The target is an ACT domain-containing protein from Xanthobacteraceae.

Target sequence: MAYRLRLEVHGVEAAIRALDLLHRLDVAMLELETARRDDGFLVHLSYEATGQDAARHIAVRIGQIVGVKTVELVPFPPRDDALPPAAAPTAALSARC

Starting minibinder: MRARRNSDLVMRASFEKFRSDDKEDAREFQKAVLPAFKKYLMKMANGEADPEEFQKDMTEIFRVFREKRRNR

A model of the two together, with the target as the first chain:
Amino acid sequence: MAYRLRLEVHGVEAAIRALDLLHRLDVAMLELETARRDDGFLVHLSYEATGQDAARHIAVRIGQIVGVKTVELVPFPPRDDALPPAAAPTAALSARC
Amino acid sequence: MRARRNSDLVMRASFEKFRSDDKEDAREFQKAVLPAFKKYLMKMANGEADPEEFQKDMTEIFRVFREKRRNR
């Protein structure tokens, strides 16, 4: 099952620690989105877990990291009928307007 | 119309369609991706992030692993 977290962190070091934790736990990441904020970073992270209890455990572990302000499991948005091509992975940095 | 601001940069990557049923292959893929993410997180924090460099780095990682899977 795929799950999504919304994290607010004080600095980049906390975001890096969260990625390291997922790697140590062998949690498969599916999607990562980060945006700089005036007082830190906003991170959306999608990952695989065996069920909601396991997904919550991962969220709790991330919430214990020094520098993490908030962590929240959020609804996974439904897929749109007008999908982008899903055959290849994607990566981008972009300016928000 | 086009403004360059550090607070407006967004780093975005999706691997949903790049998953592998082979656990060792999937673990090796994540080992390759993790340093690239850390590099670009640090660059975003310093105002030095380059969107084309990030996309180029990630595309090369995807290419290498796509070829490994094809040669099996």

Every structure and effect on binding described here comes from computation, not experiment.

## Design 1

Q: Assume R12S/R19A/F62Y is introduced into the starting binder, our first reference. Is binding predicted to drop?

A: Yes, it is predicted to drop. Binder Arg12 and Arg19 give up salt bridges to target Glu33 and Glu48, and Tyr62 keeps target Pro89 but loses Thr90 and Ala91. Lost charge pairing and lost packing may both contribute.

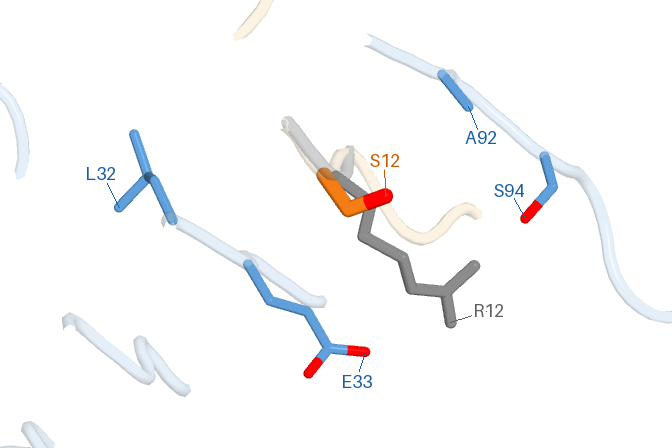
R12S near target Glu33, Ala92 and Ser94, with the old side chain gray, the new one orange and target residues blue. Here and below, any dashes link polar atoms that lie close in one sampled model; some don't hold up in repeat predictions, and the text doesn't count them.

## Design 2

Q: Tighter or looser binding after R27Y/M58I?

A: Much looser, the prediction says. In the binder's second helix, neutral Tyr27 cannot reproduce arginine's salt bridge to target Asp26. In the third, Ile58 loses methionine's contact with target Ala91.

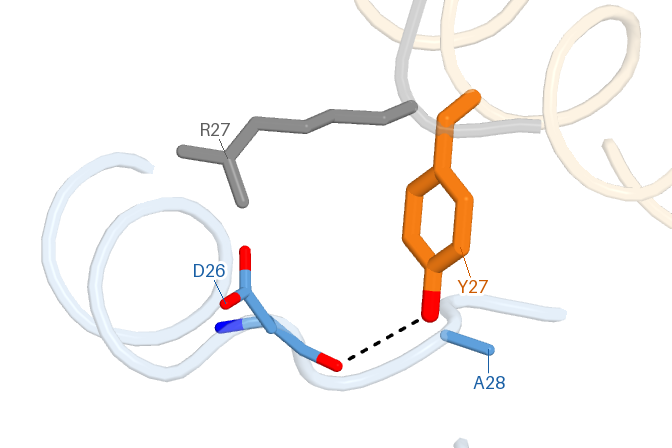
R27Y beside target Asp26 and Ala28.

## Design 3

Q: Does A13L/F15Y/L41V improve complementarity at the interface?

A: No, predicted binding worsens greatly, and the binder cannot be placed reliably. In the reference, Ala13 and Phe15 make backbone hydrogen bonds to target Leu32 and Leu30, while Leu41 rests on target Val12 and Thr34. Added bulk might disturb that pairing, and valine might leave a gap.

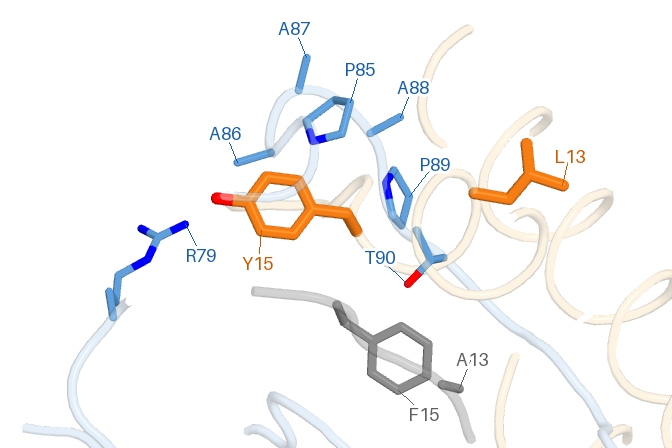
F15Y/A13L overlaid on the reference pose, near target Arg79 and Pro85 through Thr90.

## Design 4

Q: Does M44Q/F62I bring stronger binding than the reference?

A: No, modelled binding weakens sharply. The binder shifts, and Gln44 keeps target Phe41 but loses Leu93 and the hydrogen bond to Arg36. Ile62 gives up the aromatic ring's packing along target Pro89 to Ala91.

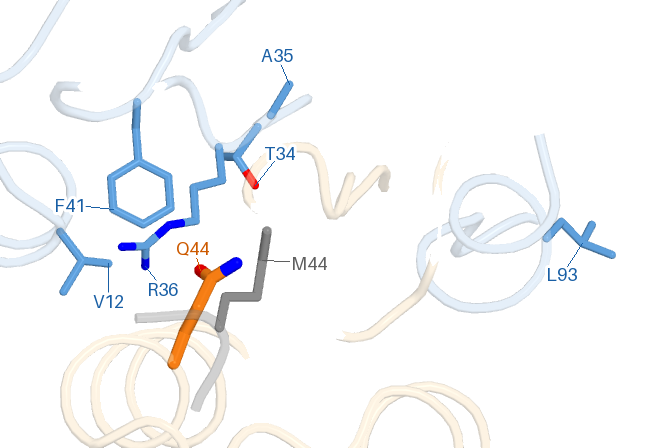
M44Q among target Arg36, Phe41 and Leu93.

## Design 5

Q: Does A45G/P51K cost us anything in binding?

A: Yes, a large loss is predicted. Without alanine's methyl group, binder Gly45 only grazes target Val12 and Phe41, and Lys51 loses proline's contact with target Leu93 as the binder moves. Both changes remove nonpolar packing.

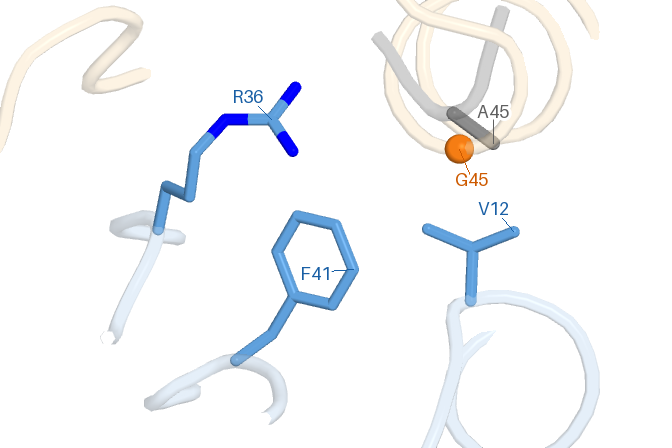
A45G beside target Val12, Arg36 and Phe41.

## Design 6

Q: Suppose we introduce F18L/R66P. Is binding predicted to fall?

A: Yes, it is predicted to fall. Binder Leu18 still meets target Pro89, which Arg66 only brushes in the reference. Elsewhere, Arg12 loses its hydrogen bond to target Ser94. Proline, lacking a backbone NH, may also distort the third helix.

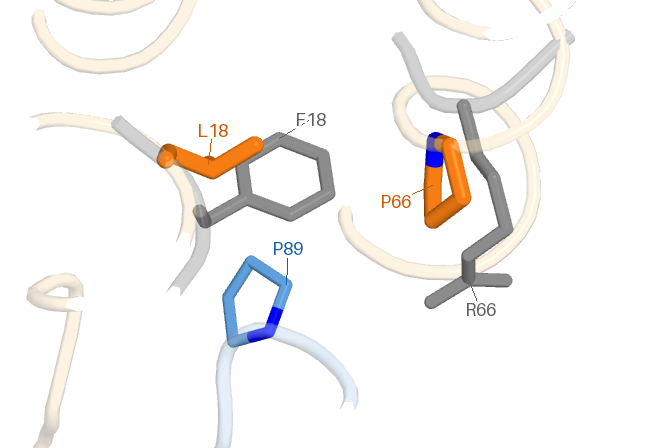
F18L/R66P near target Pro89.

## Design 7

Q: Is binding tighter or looser with F37I/P51F/Q55R?

A: Tighter, by prediction, so this becomes the reference. The smaller Ile37 keeps target Leu32 but releases Leu19 and Met29. Phe51 lies on target Ala91 and Ala92, whereas proline meets Leu93, and position 55 remains peripheral. The binder repositions, its strand trading backbone bonds to target Ser94 and Arg96 for bonds to Ala91 and Leu93. The new ring may help seat this loop, but no mutation can be credited alone.

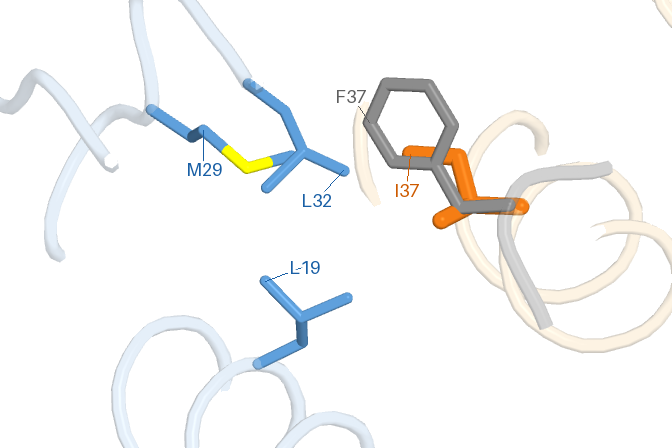
F37I beside target Leu19, Met29 and Leu32.

## Design 8

Q: Does A3E/M42R improve the fit to the target?

A: No, computed binding worsens. Binder position 3 stays out of the interface, and Arg42 touches target Ile16 as methionine does. A charge may be unwelcome beside that hydrophobic residue. Binder Phe51 and Phe54 also lose some packing on the target's loop.

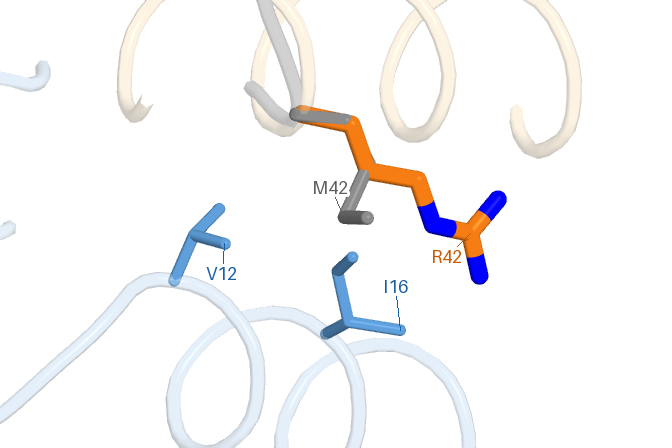
M42R near target Val12 and Ile16.

## Design 9

Q: Does M44K/R55V strengthen binding over the reference?

A: No, predicted binding is far weaker, with no dependable structure. The reference's Met44 lies against target Phe41, while Arg55 hardly reaches the target. Lysine may suit that nonpolar spot poorly, and valine is a poor helix former.

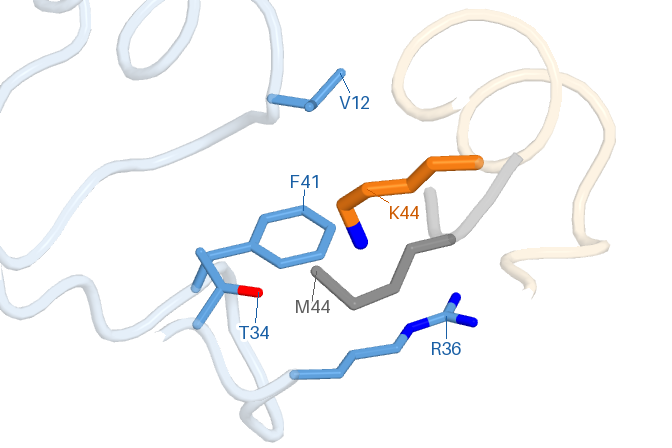
M44K overlaid on the reference pose, near target Val12, Arg36 and Phe41.

## Design 10

Q: Is there a binding cost to R12E/L34H?

A: Yes, a heavy one is predicted, and the binder's position is uncertain. In the reference, Arg12 now pairs with target Glu31 and lies against Glu33, so glutamate would probably be repelled. His34 makes leucine's site against target Leu19 and His23 more polar.

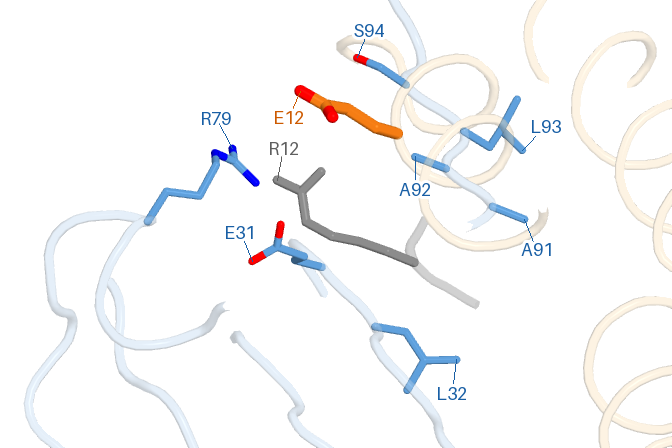
R12E overlaid on the reference pose, near target Glu31, Ala91 and Leu93.

## Design 11

Q: Assume S14G/K31H/F62M is introduced. Should we expect binding to drop?

A: Yes, it is predicted to drop steeply, and no trustworthy arrangement emerges. Flexible glycine might loosen Ser14's backbone pairing with target Leu93 and Ala95, while F62M removes the ring covering those same residues. Binder Lys31 has little contact to lose.

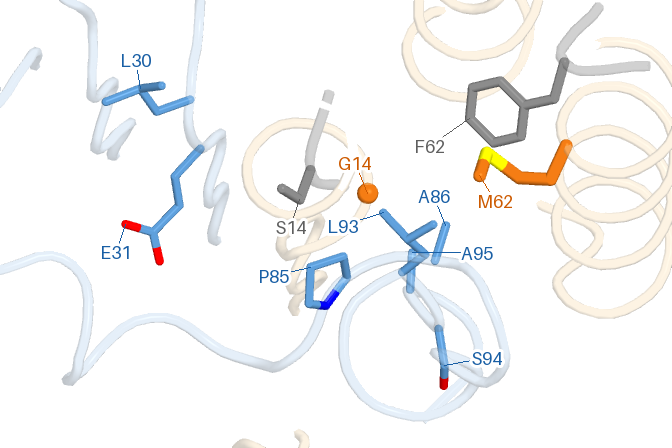
S14G/F62M near target Leu93, Ser94 and Ala95.

## Design 12

Q: Tighter or looser after R12L/F15Y/K17Y?

A: Far looser in the prediction, which leaves the binding geometry unresolved. Leu12 cannot keep the salt bridge to target Glu31. Tyr15 adds a hydroxyl to the ring that rests on target Met29 and Leu30, and Tyr17 replaces a lysine touching target Ala95.

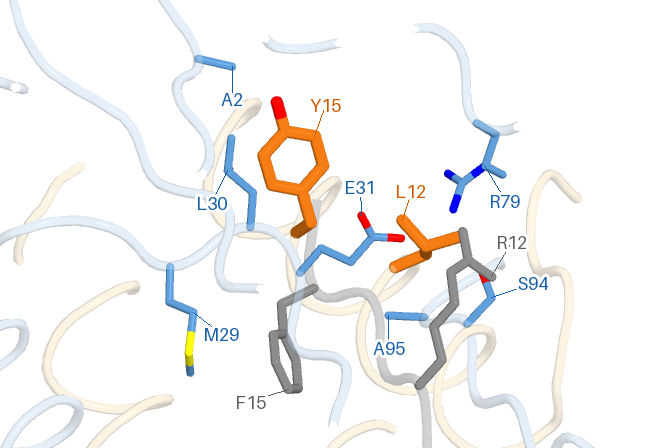
R12L/F15Y overlaid on the reference pose, near target Met29, Leu30 and Glu31.

## Design 13

Q: Does N6D/R27Y make the interface more complementary?

A: No, modelled binding is much worse. Tyr27 exchanges the salt bridge to target Asp26 for packing on His23, apparently a poor trade. Position 6, previously free, only skims target Arg36 and Arg37, and the binder's strand shifts its pairing.

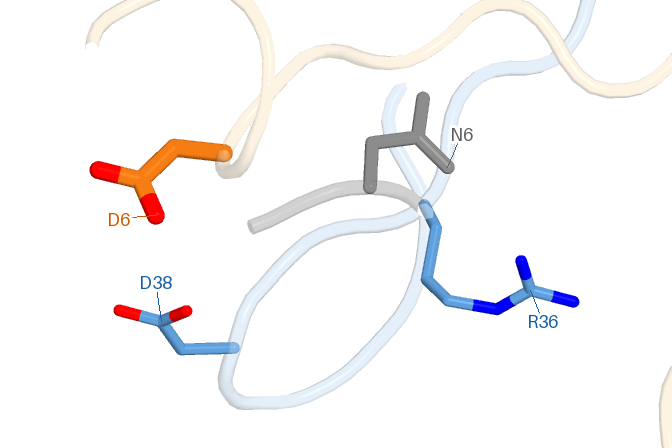
N6D near target Arg36 and Asp38, with the reference overlaid on the new pose.

## Design 14

Q: Does M11L/K31G give stronger binding than the reference?

A: Yes, stronger binding is predicted, and this becomes the reference. The mutated positions do not explain it: Leu11 keeps the backbone bond to target Thr34, and position 31 still scarcely meets target His23. The binder shifts, however, and its Asp8 and Val10 gain backbone bonds to target Arg36 and Thr34, while bonds to target Ala91 and Leu93 disappear. Longer strand pairing may help, but design 13 gains the same bonds, so they are not sufficient.

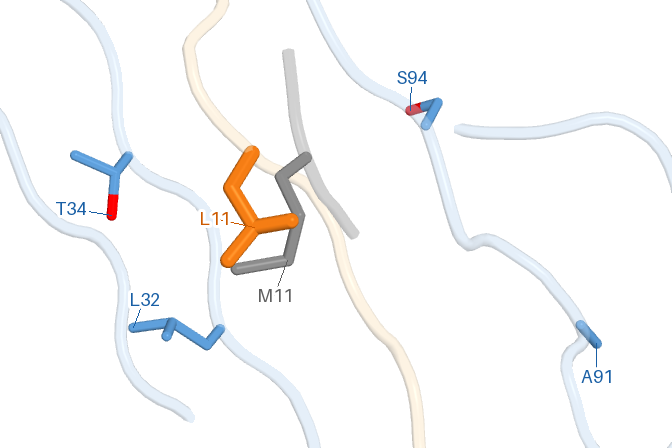
M11L near target Leu32, Thr34, Ala91 and Ser94.

## Design 15

Q: Does R27Y/I37F/M44Q cost any binding?

A: Yes, predicted binding falls a long way, with no reliable placement. Tyr27 removes the charge facing target Asp26, and Gln44 brings polarity toward target Phe41. Restoring Phe37, where isoleucine meets target Leu32, does not rescue the combination.

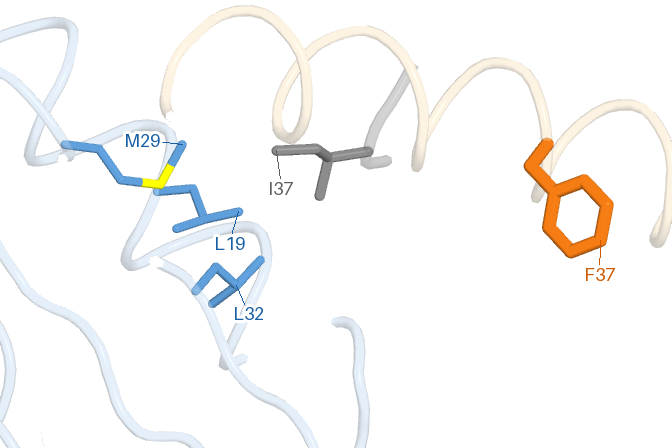
I37F overlaid on the reference pose, near target Leu19, Met29 and Leu32.

## Design 16

Q: Suppose L9V/S14A/Q30E is introduced. Is binding predicted to decline?

A: Yes, it is predicted to decline greatly. Binder Gln30 hydrogen-bonds to target His23 and the backbone of Val27 and Met29. Glu30 loses these bonds, plausibly because a carboxylate cannot donate hydrogen bonds as an amide does. Val9 also loses packing on target Glu33, while position 14 stays marginal.

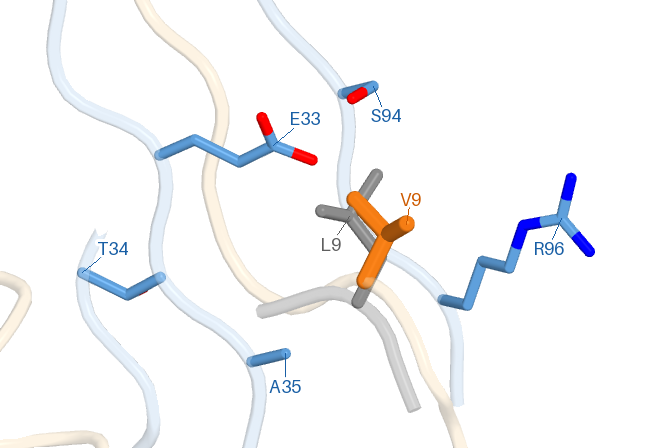
L9V near target Glu33, Ser94 and Arg96.

## Design 17

Q: Tighter or looser binding with M44Q/G47L?

A: Much looser, as computed. Local contacts offer little explanation: Gln44 keeps target Phe41 and adds a backbone hydrogen bond to Arg36, and position 47 remains off the target. The binder moves, though, separating its Gln30 from target His23 and its Ala45 from target Val12.

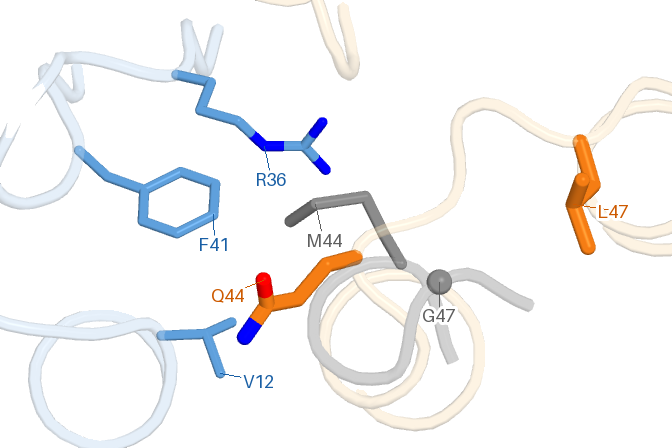
M44Q/G47L near target Val12, Arg36 and Phe41.

## Design 18

Q: Does Y40M/F51Q improve complementarity with the target?

A: No, predicted binding worsens sharply, and the binder docks differently. Polar Gln51 loses the ring's packing across target Leu93, Ser94 and Ala95, and Met40 loses tyrosine's glancing contact with that alanine. The aromatic surface may help hold this loop.

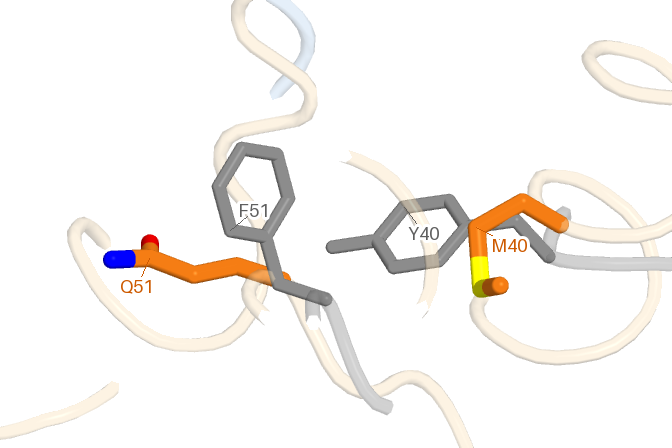
F51Q/Y40M, with the reference overlaid on the new pose.

## What the target wants

Design 14 is the best overall. It carries M11L/K31G/F37I/P51F/Q55R and is predicted to bind far better than the start, through a confidently modelled interface.

Final binder: MRARRNSDLVLRASFEKFRSDDKEDAREFQGAVLPAIKKYLMKMANGEADFEEFRKDMTEIFRVFREKRRNR

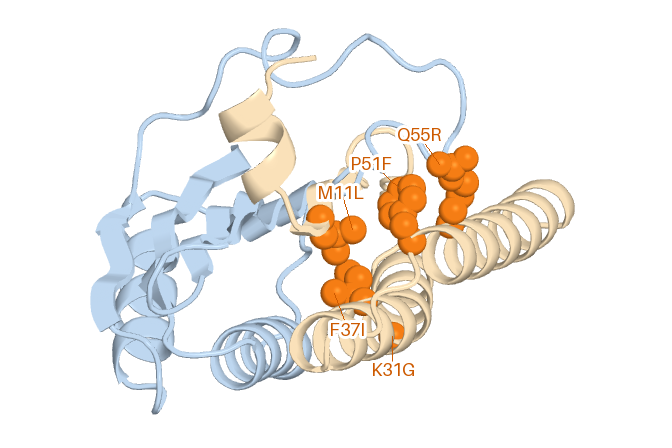
The final complex, with the target pale blue, the binder pale orange and side chains that differ from the start as orange spheres.

The predictions favor a binder whose residues 8 to 15 pair backbone to backbone with the target strand from Leu30 to Arg36, with Phe15 against target Met29 and Leu30. They favor positive side chains opposite the target's acids: binder Arg12, Arg19, Arg27 and Lys38 meet target Glu33, Glu48, Asp26 and Asp20, respectively. Binder position 30 suits an amide that can hydrogen-bond to the target backbone.

They also favor a nonpolar face on the second helix, where Leu34, Ile37, Leu41, Met42, Met44 and Ala45 cover target Val12, Ile16, Leu19, Leu32 and Phe41. Large hydrophobic side chains on the third helix, Phe51, Phe54 and Met58, support the target loop around Leu93.

Because the mutations come in groups, lessons about single positions remain inferences. The predictions argue most consistently against replacing binder Arg12 or Phe62, putting tyrosine at 15 or 27, and making position 44 polar or charged.